# Side-chain replacements in a nanobody against acyl carrier protein

Our target was an acyl carrier protein from Planctomycetota: MEATRVSDENLEEGVIAIVSDQLNVPVEEITKESSFIDDLKADSLDLVELVMEFEDRFEVTIPDEDYEKIKTVGDAISYIKEKSGNA

Our starting nanobody, numbered sequentially rather than by an antibody scheme, was: QGQLVESGGGLVQPGGSLRLSCADAGSSFGDYVYAWYRQAPGKERELVARIYTDGSARYADFVKGRFTISRDNAKSTLYLQMNSLKPEDTAMYYCARFAISGKALKLYWGQGTRVTVSA

Predicted structure:
């Protein structure tokens, strides 16, 4: 993945690809409504690694008080859009 | 109880070293990811280093090889070795445990230990 900024469509694809790779779930089984814990069965290690990868790939910082806002794939997409300057 | 207790902070000269410790008694220490965070006066709390269950670690860019995070699962203790300290490293340092609470990831914090780097 390149270090350049991406469009909204590429951002969403990028998030889904990271989730698919980290959780070993096919991309076609992931929707914005997918819950990391309930649907994708992530444990705490998985979630820490996802947050780290989101920070690295999208060059954002996710402070600890915001972790509770990120429950679904859609939550992650919206958060990263806001932090990467689309808001 | 699973309470996090930091120690080892203090006053040190620039270029000096400190070793911070964090005990997490009453937890299944080996099952958790841990981290050190810091907060300087008037600034946001920021990640310093994170250590995973397999012992692998990740560091914030400002660390630049000066700090080393480690864990001793037998003693349920997390460490941060800080070398080549600079005045900008002055902050309250917090030990944190990552855990799931409800439907999301949450960090559990200690009360912190103060590090002051001053000539």
């Amino acid at each position: 993945m390149e270090a350049t900024r991406v469009s909204d469509e590429n951002l969403e694809e990028g998030v889904i690809a990271i989730v698919s790779d980290q959780l070993n779930v096919p991309v076609e089984e992931i929707t914005k409504e997918s819950s990391f814990i309930d649907d994708l069965k992530a444990d705490s290690l998985d979630l820490v690694e996802l947050v780290m990868e989101f920070e690295d790939r999208f060059e954002v910082t996710i402070p600890d008080e915001d972790y509770e806002k990120i429950k679904t794939v859609g939550d992650a997409i919206s958060y990263i859009k806001e932090k990467s300057g689309n808001a | 109880q699973g309470q996090l207790v930091e120690s080892g902070g203090g006053l040190v000269q620039p270029g000096g070293s400190l070793r911070l410790s964090c005990a997490d008694a009453g937890s299944s220490f080996g099952d958790y990811v841990y981290a050190w965070y810091r907060q300087a006066p008037g600034k946001e709390r920021e990640l310093v280093a994170r250590i995973y269950t397999d012992g692998s670690a990740r560091y914030a860019d400002f660390v630049k090889g000066r700090f080393t995070i480690s864990r001793d699962n037998a003693k349920s203790t997390l460490y941060l070795q800080m070398n080549s300290l600079k005045p900008e490293d002055t902050a309250m340092y917090y030990c944190a445990r990552f855990a799931i609470s409800g439907k999301a990831l949450k960090l559990y914090w200690g009360q912190g230990t103060r590090v002051t780097v001053s000539a």

Every structure and binding effect here was inferred by computation, and none was observed in an experiment.

Step 1. As for A99G, in CDR3, the binder ended up with far better predicted binding, and this became the baseline. Alanine had only grazed the target's Ser44, and glycine did the same, while the binder's Ala104 lost its packing against the target's Lys71. Those contacts did not explain the gain, though glycine may have let the loop adopt a more comfortable shape.

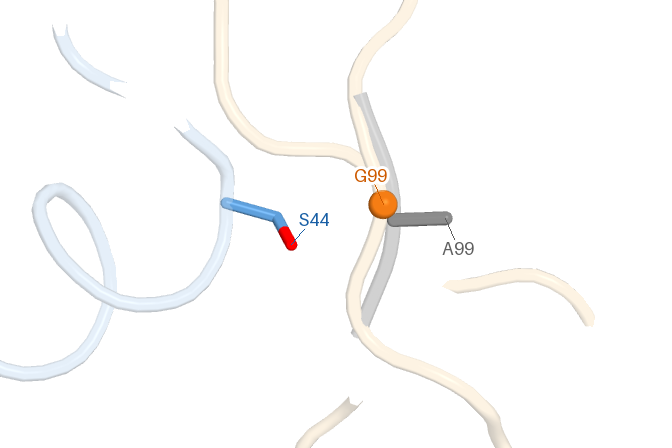
The A99G replacement beside the target's Ser44, with the old side chain in gray, the new one in orange and the target in blue. Dashes in these pictures mark polar contacts in a single prediction; only those that persist from model to model count as bonds in the text.

Step 2. When the binder carried Y52V and R58D in CDR2 and K103G in CDR3, its predicted affinity rose, and all three joined the baseline. Tyr52 had rested on the target's Val48, whereas valine rested on Leu45. Position 58 traded a salt bridge with the target's Asp56 for packing on Met52, and position 103 gave up its bridge to the target's Asp38. Elsewhere, the binder's Arg50 gained a salt bridge to Glu55, its Tyr37 met Asp64, and its Gly102 made a backbone hydrogen bond to Lys71. Smaller side chains may have let the surfaces settle together, but no single replacement could take the credit.

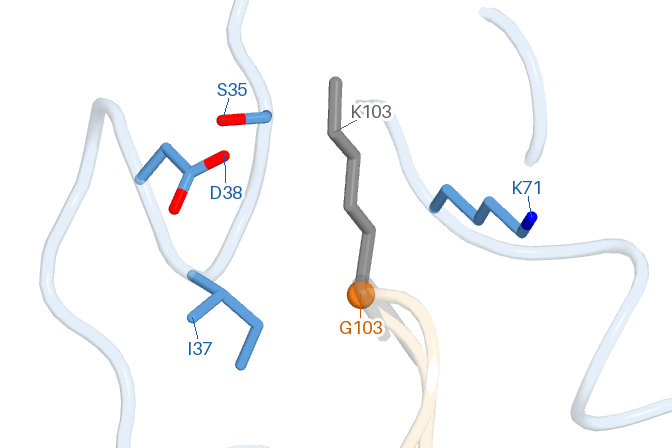
K103G, with the target's Ser35, Ile37, Asp38 and Lys71.

Step 3. For D58Q with L105Y, the prediction was far worse binding, so the baseline stood. Asp58 had touched the target's Met52, and Leu105, in CDR3, had nestled against its helical residues Ser44, Leu47, Val48 and Tyr67. The variant could not be placed reliably on the target, leaving us no new contacts to read. Tyrosine may have fitted that largely nonpolar patch poorly.

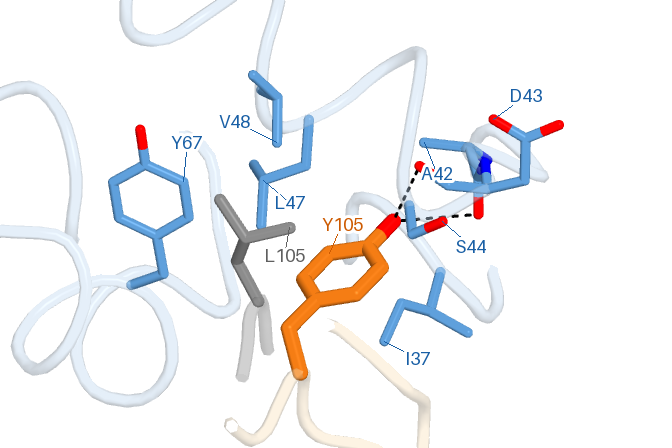
L105Y, with target residues including Ser44, Leu47, Val48 and Tyr67.

Step 4. Given V52R, the modelled binder bound the target less readily, and valine stayed. Arginine left the target's Leu45 to lie against Glu49 and Met52, forming a salt bridge with Glu49. Why did a new salt bridge not help? Plausibly it could not repay the lost nonpolar contact and the cost of pinning down a long, flexible side chain.

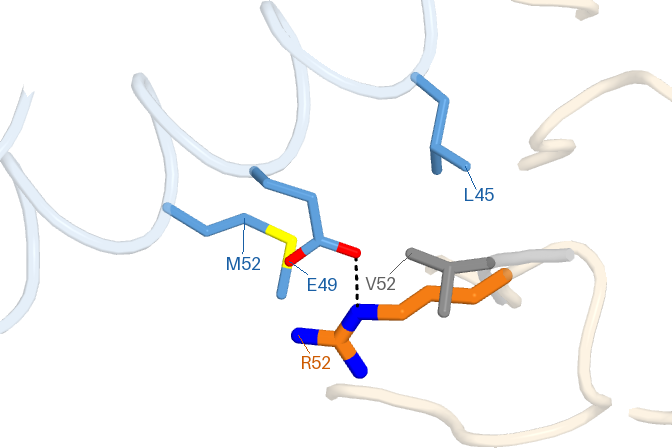
V52R, with the target's Leu45, Glu49 and Met52.

Step 5. Binding-wise, the V52D variant was predicted to be impaired, and it was set aside. Aspartate gave up the contact with the target's Leu45 and put a negative charge near Glu49. The binder's Arg50 exchanged its Glu55 bridge for packing on Val48, its Tyr37 left Asp64, and its Phe98 left Tyr67. With both charges disfavored, position 52 seemed to prefer a nonpolar group against the target's leucine.

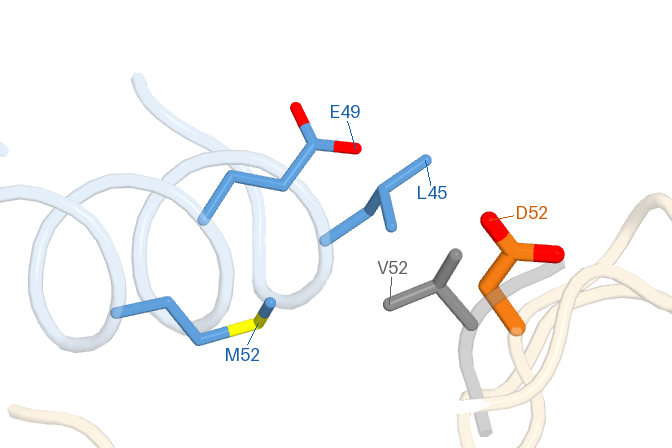
V52D, with the target's Leu45, Glu49 and Met52.

Step 6. As for V33M, in CDR1, the binder ended up far worse in computed binding, and the baseline held. Methionine touched the same target residues as valine, Leu45 and Val48. However, the binder's Tyr37 lost Asp64 and its Arg50 lost the bridge to Glu55, although its Glu44 also moved clear of the like-charged Glu65. The longer side chain may have nudged the whole binder out of position.

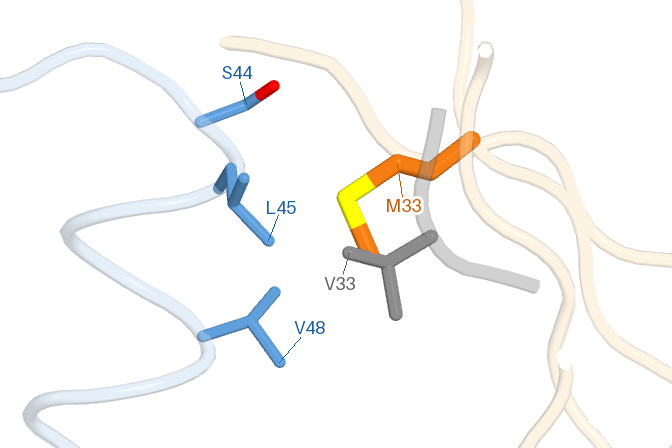
V33M, with the target's Ser44, Leu45 and Val48.

Step 7. When the binder carried L105Y alone, its predicted affinity fell steeply, and leucine was kept. Leucine's seat against the target's Ser44, Leu47, Val48 and Tyr67 gave way to a complex with no dependable arrangement. So this replacement was enough by itself to produce the kind of loss seen in step 3, perhaps because a large ring with a polar tip could not fit there.

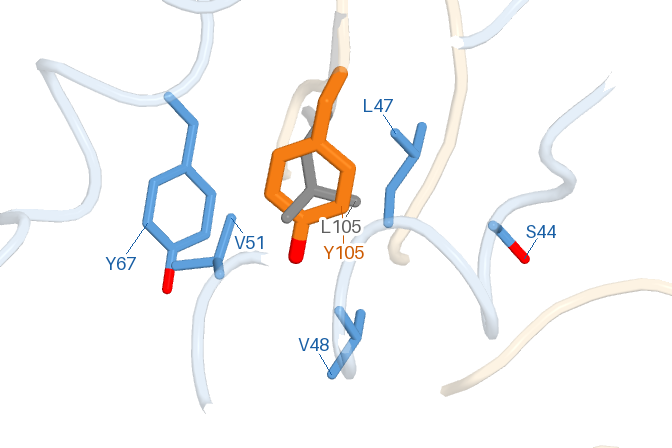
L105Y, with the target's Ser44, Leu47, Val48, Val51 and Tyr67.

Step 8. Together, T53L, F98Y and G103P made the binder's predicted binding far worse, and none was retained. Leu53 pressed on the target's Leu45, which threonine had only brushed. Tyr98 kept phenylalanine's contacts with the target's Val48 and Tyr67, and Pro103 leaned on its Lys71. Yet the binder's Gly102 lost its hydrogen bond to Lys71, and its Tyr37 lost Asp64. Proline may have bent the loop, or the added hydroxyl may have been costly to bury, but the effects could not be separated.

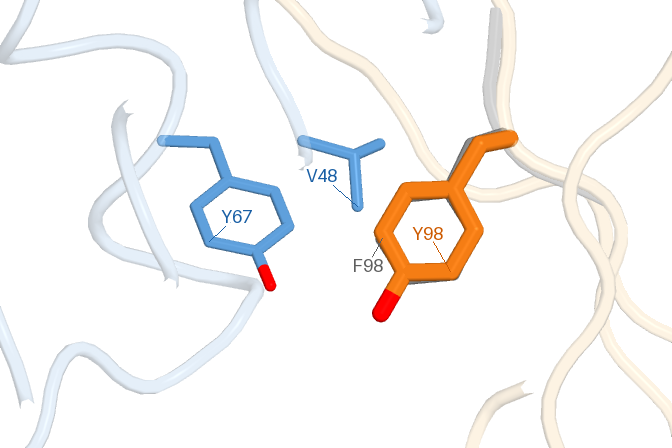
F98Y, with the target's Val48 and Tyr67.

Step 9. Given L105P, the binder was expected to bind far less readily, and the baseline was unchanged. No trustworthy bound structure emerged. Proline is shorter than leucine and constrains the backbone, so it probably could not cover the target's Leu47, Val48 and Tyr67 in the same way.

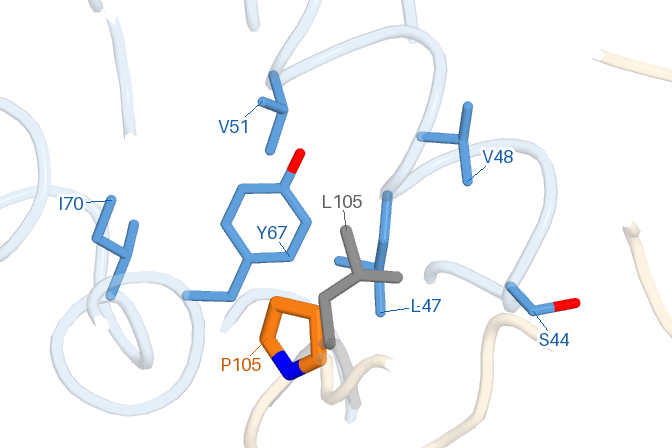
L105P, with target residues including Leu47, Val48, Val51, Tyr67 and Ile70.

Step 10. Binding-wise, the variant with V33P, I100V and L107A was predicted to be severely impaired, and it was dropped. Pro33 kept the target's Leu45 but lost Val48. Val100 kept the target's Ile37 and Ser44 but no longer reached Asp43 or Leu47. Leu107 had covered the target's Asp64 and Tyr67, whereas alanine merely skimmed Asp64. Thinner packing was the likely cause, though each replacement's share was unknown.

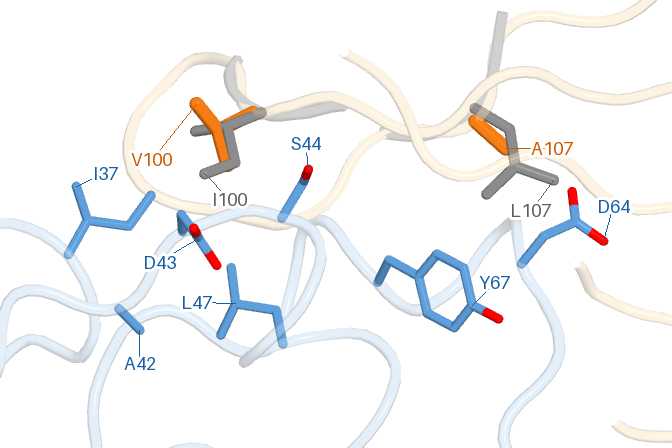
I100V and L107A, with target residues including Ile37, Asp43, Leu47, Asp64 and Tyr67.

Step 11. As for R50I with L105W, the binder ended up far worse in predicted binding, and neither was kept. Arg50 had touched the target's Met52 and paired with Glu55, a charge pairing that isoleucine could not supply. Tryptophan may also have overfilled the space held by Leu105. Both ideas remained conjecture, since the variant's position on the target was uncertain.

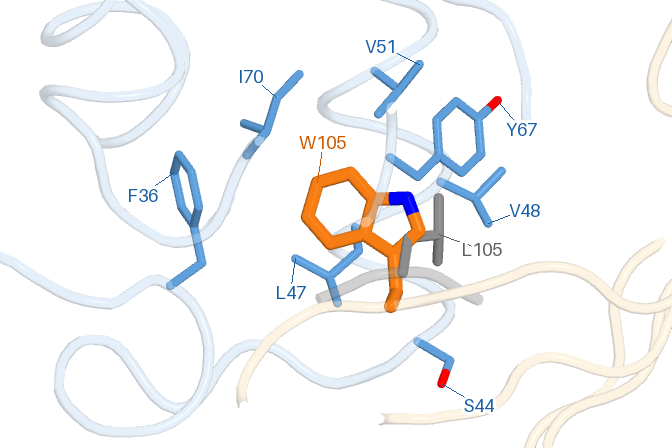
L105W, with target residues including Phe36, Leu47, Val48, Val51 and Tyr67.

Step 12. When the binder carried G102F and K106A, both in CDR3, its predicted affinity rose, and the pair entered the baseline. Phe102 kept glycine's backbone hydrogen bond to the target's Lys71, a bond that needs no particular side chain. Position 106 had no lasting contact with the target as either lysine or alanine. The contacts therefore explained neither the gain nor which replacement produced it.

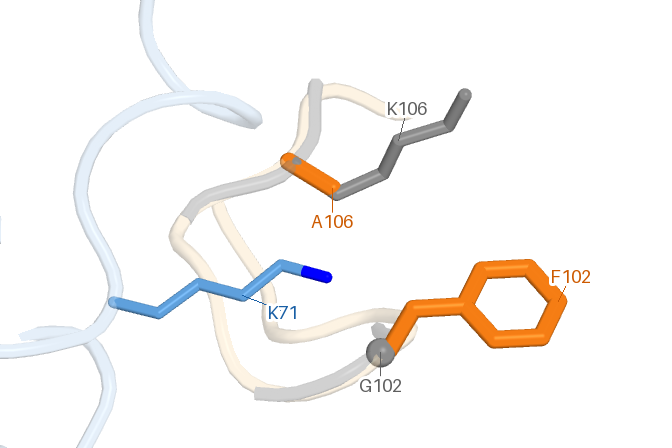
G102F and K106A, with the target's Lys71.

Step 13. For F98R, G99A and A104I, the computed verdict was far worse binding, so the baseline stood. Phe98 had lain against the target's Val48 and Tyr67, Gly99 beside its Ser44, and Ala104 against its Glu68 and Lys71. The variant had no well-defined binding position. It put a charge where an aromatic ring had packed and also reversed step 1, and either could have mattered, as could the added bulk at 104.

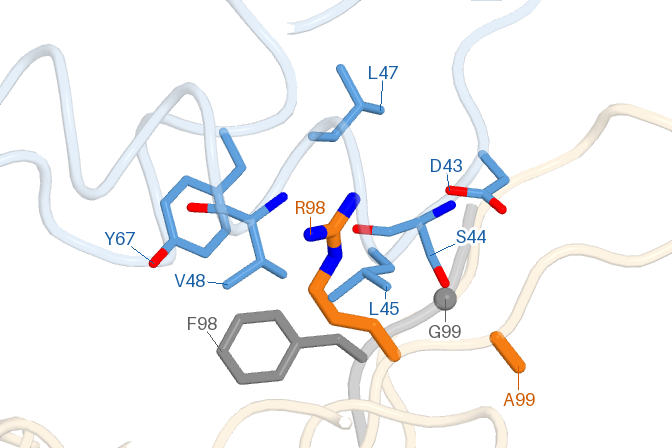
F98R and G99A, laid onto the earlier design's pose, with target residues including Ser44, Val48 and Tyr67.

Step 14. Given R50H, G103I and L105I, the binder was predicted to bind far less readily, and all three were discarded. Its placement was too uncertain to yield contacts. Histidine, shorter and mostly neutral, was unlikely to preserve Arg50's bridge to the target's Glu55. Ile103 added bulk where glycine had skirted the target's Ile37 and Lys71, and Ile105 branched differently from leucine. Any of these might have contributed.

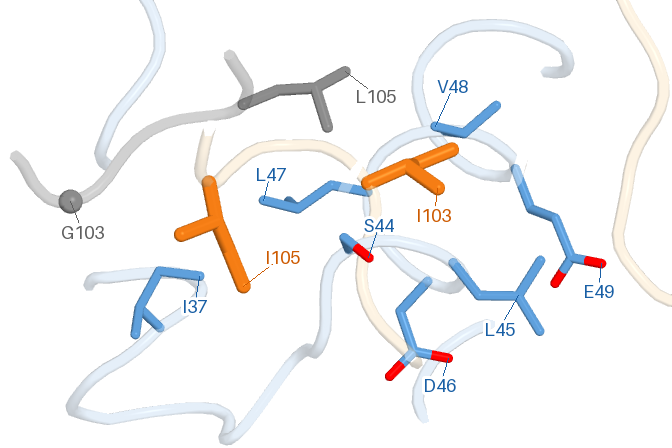
L105I and G103I, laid onto the earlier design's pose, with target residues including Ile37, Ser44, Leu47 and Val48.

Step 15. Binding-wise, the variant with V52R, I100V and A104S was modelled as impaired, and it went no further. Arg52 kept the target's Met52 but lost Leu45, Val100 again fell short of the target's Asp43 and Leu47, and Ser104 retained alanine's partners. The binder's Arg50 gained Met52 and its Asp58 moved away from Glu55, but its Val33 lost Leu45 and its Leu105 lost Ser44. As in step 4, reduced nonpolar packing seemed a reasonable explanation.

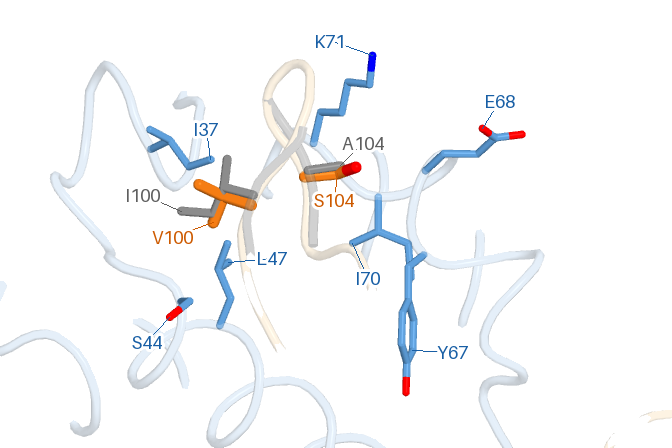
I100V and A104S, with target residues including Ile37, Ser44, Leu47, Glu68 and Lys71.

Step 16. As for R50S, G103Q and L105W, the binder ended up with far worse predicted binding, and the baseline remained. No credible complex could be modelled. Serine could not replace arginine's salt bridge to the target's Glu55, while glutamine and tryptophan enlarged the loop facing its Ile37, Leu47 and Tyr67. The result echoed step 11, again without singling out a cause.

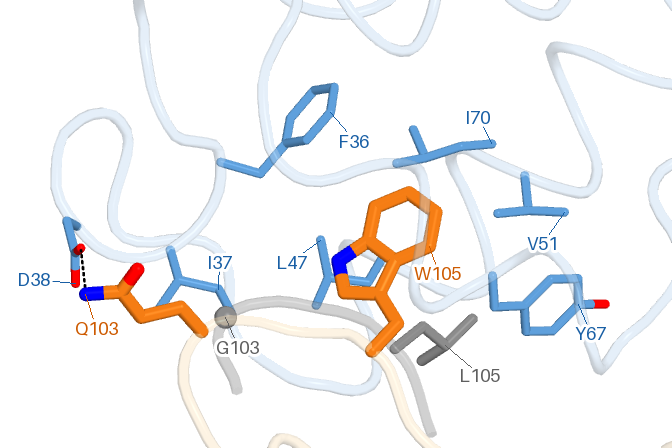
L105W and G103Q, with target residues including Phe36, Ile37, Asp38, Leu47 and Tyr67.

Step 17. When the binder carried D58N and F98M, its predicted affinity fell sharply, and neither was adopted. Asn58 removed a negative charge near the target's Glu55 and touched Met52, and the binder's Arg50 gained a hydrogen bond to Tyr67. But Met98 held only the target's Val48, losing Tyr67, while the binder's Thr53 left Leu45 and its Leu105 left Ser44. Losing the contact between aromatic rings may have outweighed any relief of repulsion.

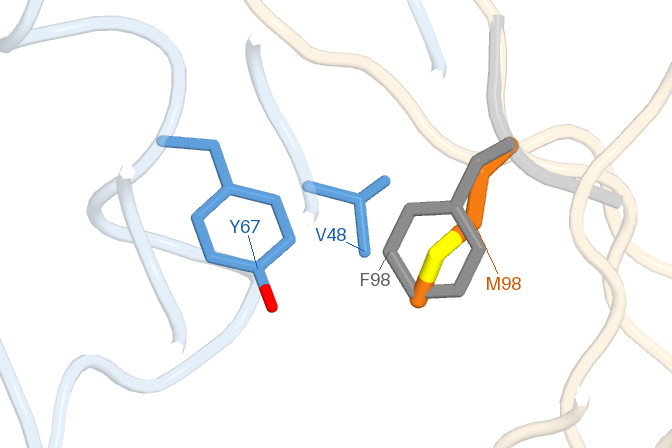
F98M, with the target's Val48 and Tyr67.

The best design was thus the baseline from step 12, carrying Y52V, R58D, A99G, G102F, K103G and K106A. It was predicted to bind far better than the start, with a confidently modelled interface.

Its sequence was: QGQLVESGGGLVQPGGSLRLSCADAGSSFGDYVYAWYRQAPGKERELVARIVTDGSADYADFVKGRFTISRDNAKSTLYLQMNSLKPEDTAMYYCARFGISFGALALYWGQGTRVTVSA

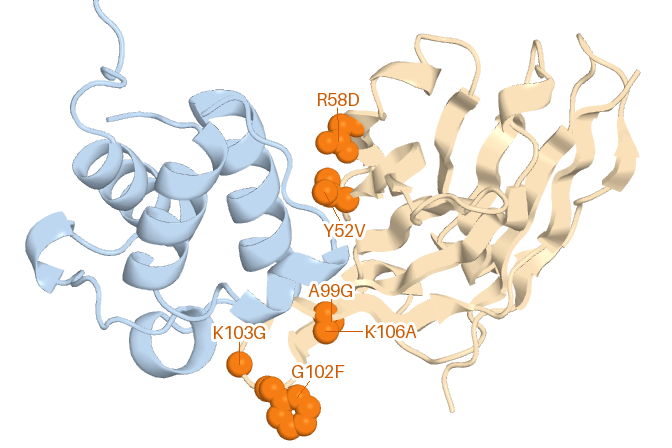
The whole final complex, with the target in pale blue, the binder in pale orange and the side chains that differ from the start as orange spheres.

So what did this target want? The predictions favored closely fitted nonpolar side chains over its Leu45, Leu47, Val48 and Tyr67. In the binder's CDR3, that meant leucine at 105, where tyrosine and proline were each very costly alone, and glycine at 99. Phe98, Ile100 and Leu107 also appeared to carry the interface, though they were only ever changed alongside other positions. In the other loops, the predictions favored valine over methionine at 33, and valine over either charge at 52.

Around that core, the favored design paired the binder's Arg50 with the target's Glu55, set framework residues Tyr37, Arg45 and Trp109 against the target's Asp64, and held its Lys71 through a backbone hydrogen bond from position 102, next to a glycine at 103. The predictions argued against reshaping Leu105, trimming several packing side chains at once, or giving up nonpolar contact for the sake of a better-looking arrangement of charges.